Engineer: The target is a UspA domain-containing protein from Ilumatobacter.

Target sequence: MKLLIGVDDSQESRHAIDVAFEFFGTDADYTVMSIGETRPVFSTGFAGGTFASAVDLTESFDAAHQAALELARDAAASLPVDAEVNAHVGHPGVELCEAAAELEAAAVVIGSHDKNAWERLLHPSIGRYLVDNAPCPVIVVR

Starting binder: QNFELPEEIRELFFGNALGVYFPAGKKYDEEILREILKKVIKYVLKKVEKGEIKLSEEDQEKLKKMLEKLNQ

Co-folded model of the target and the binder:
């Protein structure tokens, strides 16, 4: 059984990893994935503005990807078994859905720091996109 | 092999600790779905026993019966 765990730098994500392992144990194959934010590309051609070079944009993307990869590695280290580590840059909901499909994941597990009622978790957010679009069940841990 | 979940089972919430969502319009492998549901119910019942999730006696009994049916 293949499992995808979506993480960020929160304690809720670390709790979600612990819960995922409690559910599925040592016999599951774990992939821990973090999504780096896309930085808005902003060019100003108006008086006195600066323009980001193609090199600067590439370095910003690479830095975001590397930070996401390190975060996923750190999160995966809390598992008592070896796990695949993955990182992408983009919209977290879209990237998690695509990764779940590619892996043929049996489930996606994410943490939530939203303390509101469960219907408000479905507010326009990563969780809402994932719940509506994932190719498999989505487990949300609080 | 594949089946679609009835809409009334699309979202399962267990206190303020856990939610399980089944995206609509997807075909699920029955065996995988049963295993996921068994694992979720076992986890919830364990947490209730430890006092970490609060469920009524009625809800606990419903989960135990559901688990029994999933094991058939």
């Amino acid at each position: 059984m293949k499992l995808l765990i979506g993480v960020d730098d929160s304690q809720e994500s670390r709790h979600a990893i612990d819960v995922a392992f409690e559910f599925f144990g040592t016999d599951a194959d774990y992939t821990v994935m973090s999504i780096g934010e896309t930085r808005p590309v902003f060019s100003t051609g108006f008086a006195g503005g600066t323009f980001a070079s193609a090199v600067d944009l590439t370095e910003s993307f690479d830095a975001a990807h590397q930070a996401a990869l390190e975060l996923a590695r750190d999160a995966a280290a809390s598992l008592p078994v070896d796990a695949e580590v993955n990182a992408h840059v983009g919209h977290p909901g879209v990237e998690l859905c695509e990764a779940a499909a590619e892996l043929e994941a049996a489930a996606v597990v994410i943490g939530s720091h939203d303390k509101n009622a469960w219907e408000r978790l479905l507010h326009p957010s990563i969780g809402r996109y994932l719940v509506d679009n994932a190719p498999c069940p989505v487990i949300v841990v609080r | 092999q594949n089946f679609e979940l009835p809409e009334e089972i699309r979202e399962l919430f267990f206190g303020n600790a856990l939610g399980v969502y089944f995206p609509a319009g997807k075909k699920y492998d029955e065996e995988i779905l049963r295993e996921i549901l068994k694992k979720v119910i076992k986890y919830v019942l364990k947490k209730v026993e430890k006092g970490e999730i609060k469920l009524s006696e009625e809800d606990q009994e419903k989960l135990k019966k559901m688990l029994e049916k999933l094991n058939q």

Analyst: All structures and binding effects here are computed, and none has been tested experimentally.

Engineer: Is the binder mutation K46R deleterious to binding?

Analyst: No, it is predicted to be neutral. K46, on the binder's first helix, only grazes target E22, whereas arginine forms a salt bridge with it. Such an ion pair may gain little over contact with water. The starting binder remains the parent sequence.

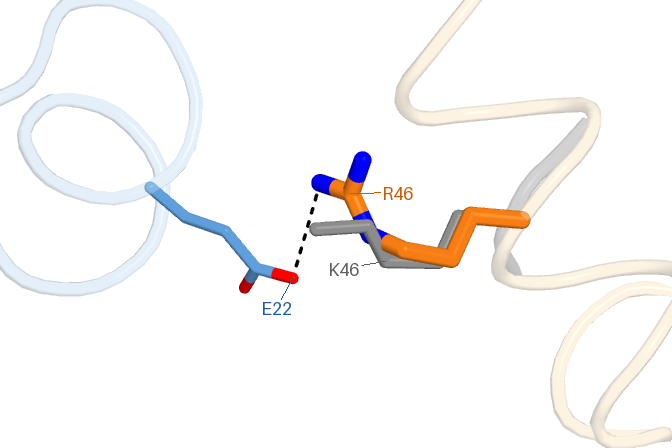
K46R beside target E22, with the old side chain gray, the new one orange and target residues blue. Only one of the repeated predictions is pictured each time, with dashes for its possible hydrogen bonds; the text follows the consensus of the predictions, so the two can differ.

Engineer: Is G15Y+L18S+I36V expected to enhance or reduce affinity?

Analyst: It is expected to reduce it sharply, and is dropped. In the parent sequence, the backbone of loop residue G15 hydrogen-bonds to target W118, strand residue L18 rests on target F23 and V141, and helix residue I36 meets target A106. The variant cannot be placed reliably, so lost loop flexibility and lost hydrophobic contact are only possible causes.

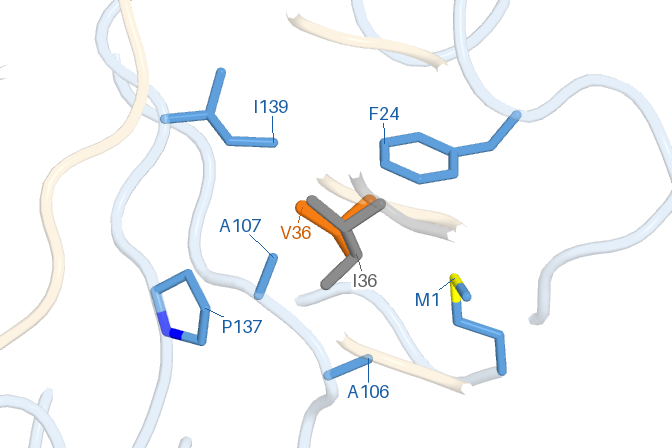
I36V among target F24, A106, P137 and I139.

Engineer: True or false: F13I+V40S+Y43I strengthens binding.

Analyst: False; predicted binding gets much weaker, and the trial is discarded. Binder position 13 loses target W118, S40 hardly reaches target F23, and I43 gives up the tyrosine's contact with target V19. The salt bridge from binder K47 to target E22 also goes. Thinning the hydrophobic cover around F23 may contribute, though no mutation is isolated.

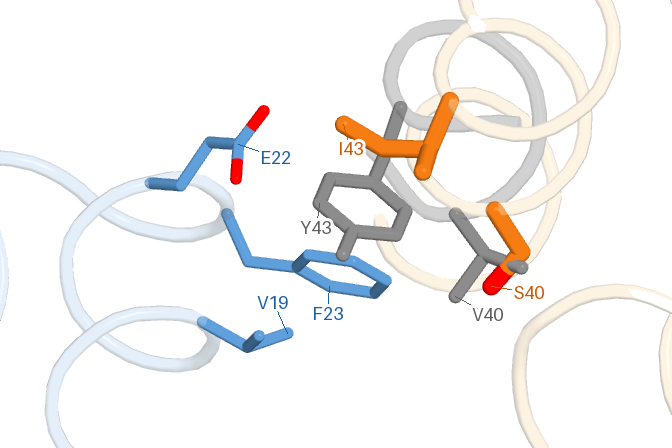
Y43I and V40S facing target V19, E22 and F23.

Engineer: Does L33V harm binding?

Analyst: No, it is predicted to help, and it enters the parent sequence. Neither side chain at this helix position makes lasting contact with the target. Nearby, binder I36 trades target A106 for P137, and binder P23 loses target C136. The helix may settle differently, but the contacts don't clearly explain the gain.

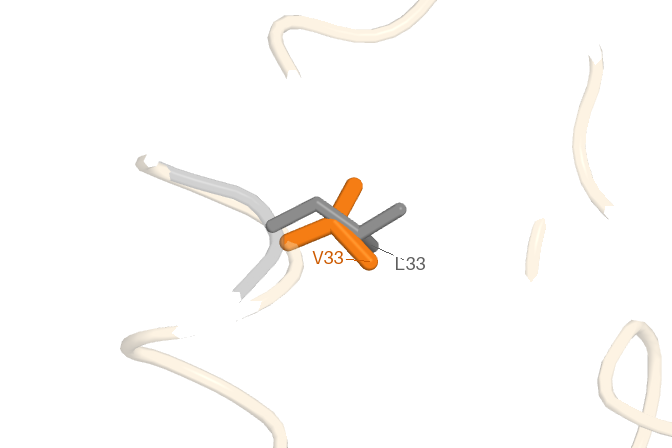
L33V, with no target residue close enough to draw.

Engineer: Should E11D+L18A+K47F raise or lower affinity?

Analyst: The prediction is lower, so the parent sequence stands. Binder position 11 is off the interface either way. A18 gives up leucine's packing against target F23 and V141, and F47 cannot keep the salt bridge to target E22. Binder F13 and G15 also lose target W118. Any of these losses could matter.

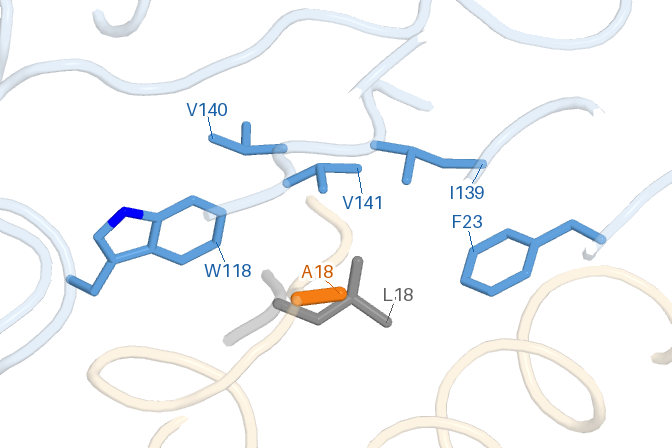
L18A near target F23, V140 and V141.

Engineer: True or false: Y21R+F22H+K46L improves binding.

Analyst: False; modelled binding is far weaker, with no reliable arrangement of the complex, and the mutations are dropped. In the parent sequence, binder Y21 lies against target W118, V131 and V140, binder F22 covers target P137, and binder K46 now pairs with target E22. Arginine and histidine may suit those nonpolar surfaces poorly, but the causes can't be separated.

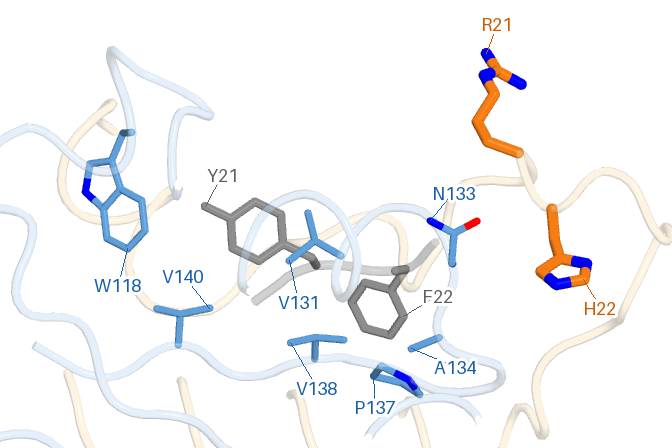
Y21R and F22H laid onto the earlier design's pose, near target W118, V131, P137 and V140.

Engineer: Is A17Y+G19S+Y21H deleterious?

Analyst: No, it is advantageous in the predictions, and all three are carried forward. These binder strand positions keep their backbone hydrogen bonds to target R142, V140 and V138, respectively, extending the target's sheet. H21 retains target V131 but releases W118 and V140. Tyrosine and serine generally favor strands more than alanine and glycine do, so a steadier strand might explain the gain.

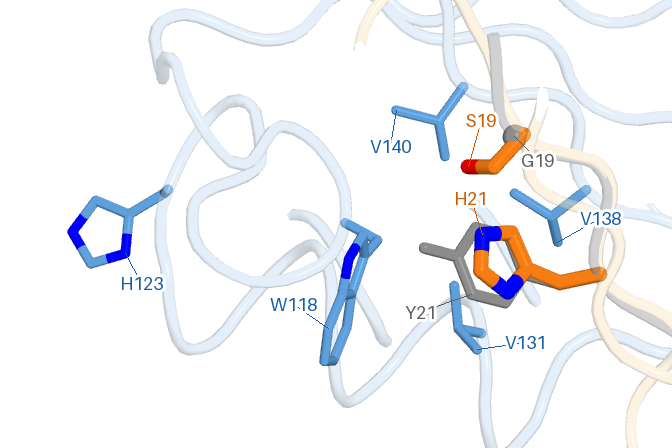
Y21H and G19S near target W118, V131, V138 and V140.

Engineer: Is V40L expected to be affinity-enhancing or affinity-reducing?

Analyst: Expected to be reducing, so valine stays. Both side chains reach from the binder's helix to target F23, and the contacts alone don't explain the difference. Leucine branches farther from the backbone, and that shape may fit less well.

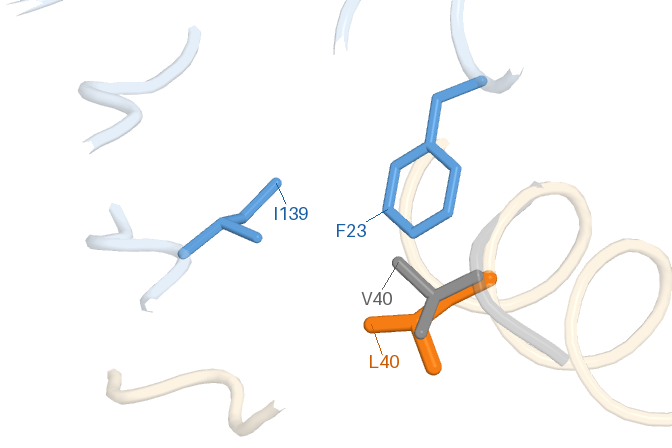
V40L beside target F23 and I139.

Engineer: True or false: L18V+S19V+F22L strengthens binding.

Analyst: False; predicted binding weakens, and the parent sequence is unchanged. Binder V18 leans on target F23, which L18 now only brushes, and binder L22 still covers target P137. Binder V19 keeps its backbone bond and adds contact with target W118, but neighboring binder V20 loses target I139. Extra bulk at 19 may shift the strand, though this trial can't establish that.

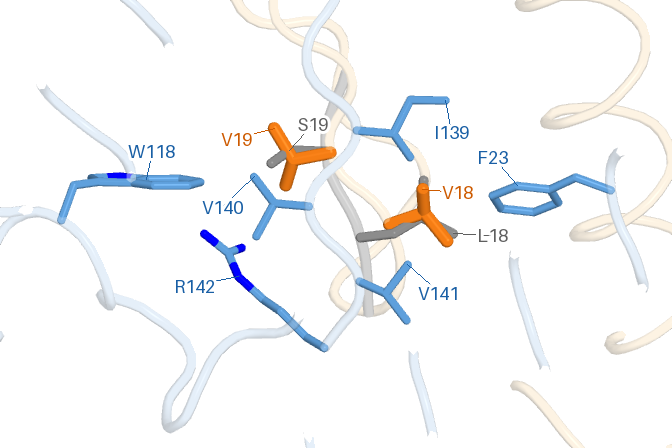
S19V and L18V near target F23, W118, I139 and V140.

Engineer: Does V20W+H21F+K39W hurt binding?

Analyst: Yes, severely by prediction, and it is set aside. In the parent sequence, binder V20 sits against target I139, binder H21 against target V131, and binder K39 along target F24. No dependable complex emerges for the variant. Tryptophan could crowd the paired strands, but that is conjecture.

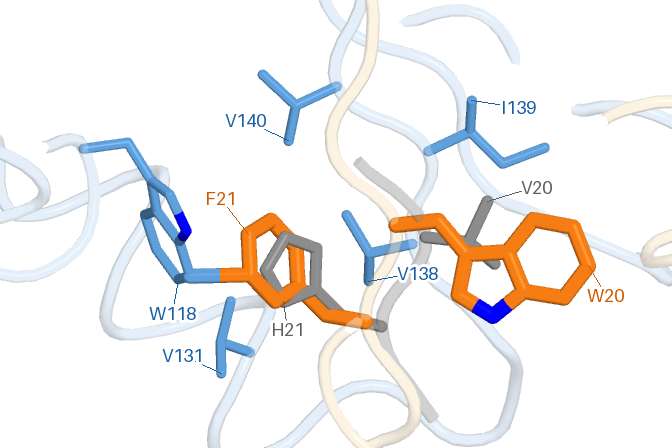
H21F and V20W near target V131, V138 and I139.

Engineer: Would V20I+F22Y+K46H enhance or reduce affinity?

Analyst: It is expected to do neither, and is not adopted. Binder I20 keeps target I139, and binder Y22 keeps target P137. Position 46 has no persistent contact before or after. The conservative replacements seem to do the same jobs as the originals.

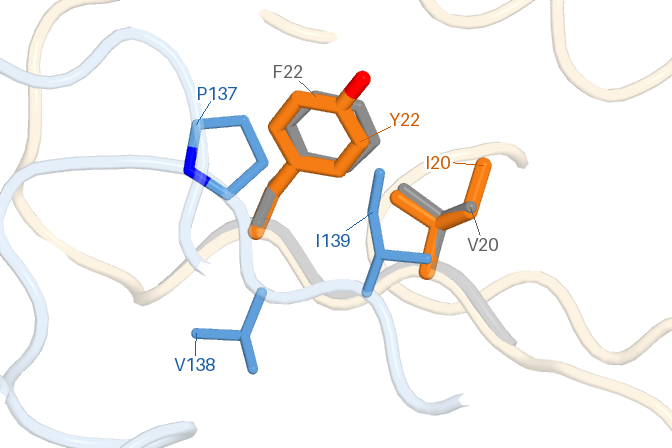
V20I and F22Y beside target P137, V138 and I139.

Engineer: True or false: S19I tightens binding.

Analyst: False; computed binding is much weaker, so serine stays. Isoleucine keeps the backbone bond to target V140 and adds contact with target W118, while binder H21 gains a hydrogen bond to the backbone of target V131. Despite those additions, this single mutation agrees with the earlier valine variant: position 19 appears to have little room for a branched hydrophobic side chain.

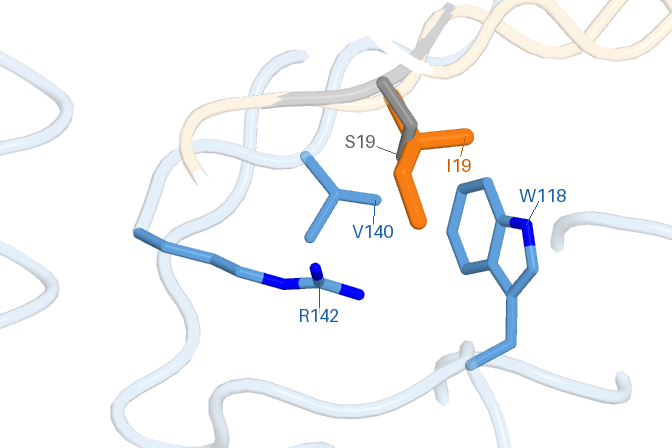
S19I near target W118, V140 and R142.

Engineer: Is Y17V+L18F+K47E deleterious?

Analyst: Yes, it is predicted to be, and it is not kept. Binder V17 preserves the backbone bond to target R142, and binder F18 makes fuller contact with target F23 and V141. However, E47 loses the salt bridge and brings a like charge near target E22. That is a plausible cost, although the strand mutations may share the blame.

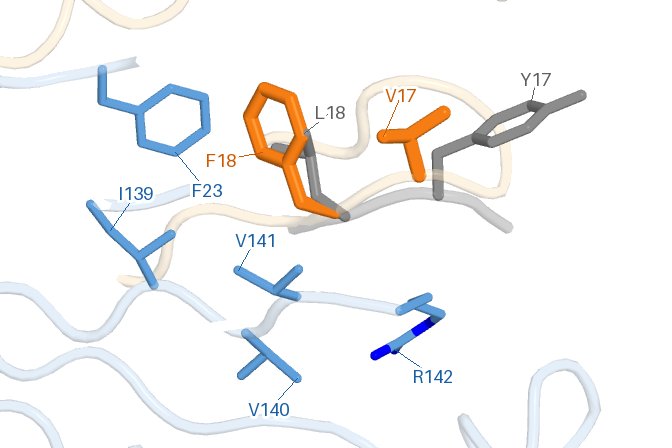
L18F and Y17V near target F23, V141 and R142.

Engineer: What is expected of L18V+V40I+Y43T, higher affinity or lower?

Analyst: Higher is expected, and this becomes the parent sequence. Binder V18 settles against target F23 and V141, and I40 reaches target I139 as well as F23. T43 keeps target E22 and F23 but releases target V19, while binder Y17 now lies against target V19 and F23. The smaller threonine may make room for that ring. L18V also appeared in a weaker variant, so context seems to matter.

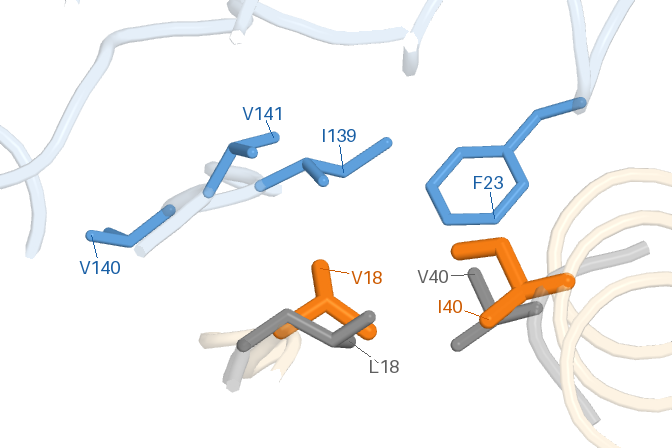
L18V and V40I near target F23, I139 and V141.

Engineer: True or false: V18A+I36L+K38A strengthens binding.

Analyst: True, predicted binding improves, and all three join the parent sequence. Binder L36 keeps target M1 and F24 and exchanges A106 for A107 and P137, while binder I40 gains target F24. Position 38 stays off the interface, and A18 only skims the target. Better helix packing may outweigh that loss, and leucine and alanine both favor helices, but no mutation can take sole credit.

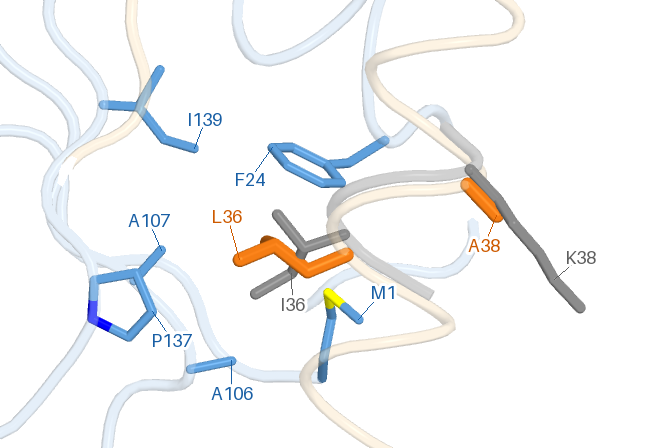
I36L and K38A, with target M1, F24, A107 and P137.

Engineer: Is Y17Q+L36Y+K39M harmful to binding?

Analyst: Yes, the predicted loss is large, and the parent sequence is retained. Binder Q17 keeps hydrogen bonds to target E22 and R142 but loses the ring's contact with target V19 and F23. Y36 loses target M1 and F24, although M39 touches both. Binder V20 and I40 separate from target I139 and F23, respectively, as binder F13 and F14 come against F23. This suggests a broadly rearranged hydrophobic interface.

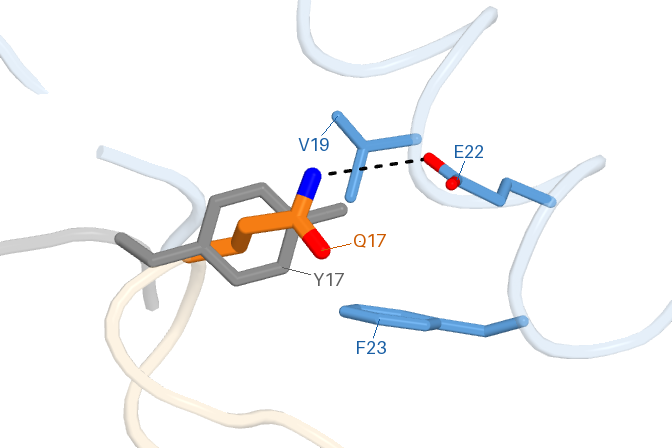
Y17Q beside target V19, E22 and F23.

Engineer: Which design is best overall?

Analyst: The one carrying A17Y+L18A+G19S+Y21H+L33V+I36L+K38A+V40I+Y43T. It is predicted to bind far better than the start, with a confidently modelled interface.

Final binder: QNFELPEEIRELFFGNYASVHFPAGKKYDEEIVRELLAKIIKTVLKKVEKGEIKLSEEDQEKLKKMLEKLNQ

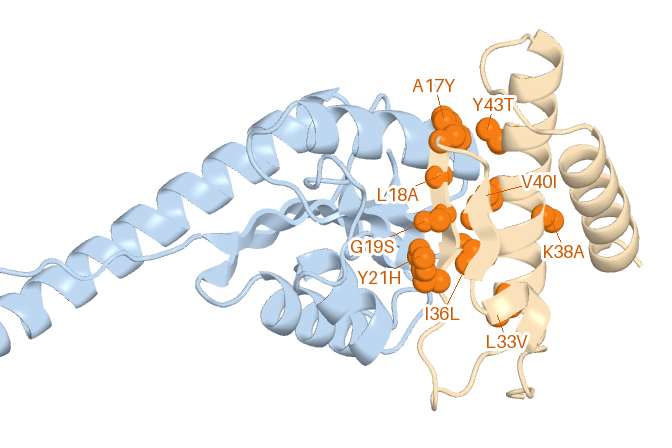
The final complex, with the target pale blue, the binder pale orange and side chains that differ from the start as orange spheres.

Engineer: What does this target want from a binder?

Analyst: The predictions favor a strand whose positions 17, 19 and 21 pair through the backbone with target R142, V140 and V138. They favor tyrosine at 17 over target V19 and F23, a small residue such as serine at 19, and valine or isoleucine at 20 against target I139. Histidine serves at 21 beside target V131, alanine suffices at 18 in this setting, and an aromatic ring at 22 suits target P137.

On the binder's helix, they favor leucine at 36 and isoleucine at 40 against the patch around target F23, F24 and I139. Compact threonine at 43 hydrogen-bonds to the backbone of target E22, and lysine at 47 pairs with its charge.

The clearest things to avoid are isoleucine at 19 and leucine at 40, each predicted to weaken binding alone. Evidence against tryptophan at 20, arginine at 21, tyrosine at 36 and removing the charge at 47 comes only from combined mutations. Throughout, the fit of a side chain appears to matter more than simply adding contacts.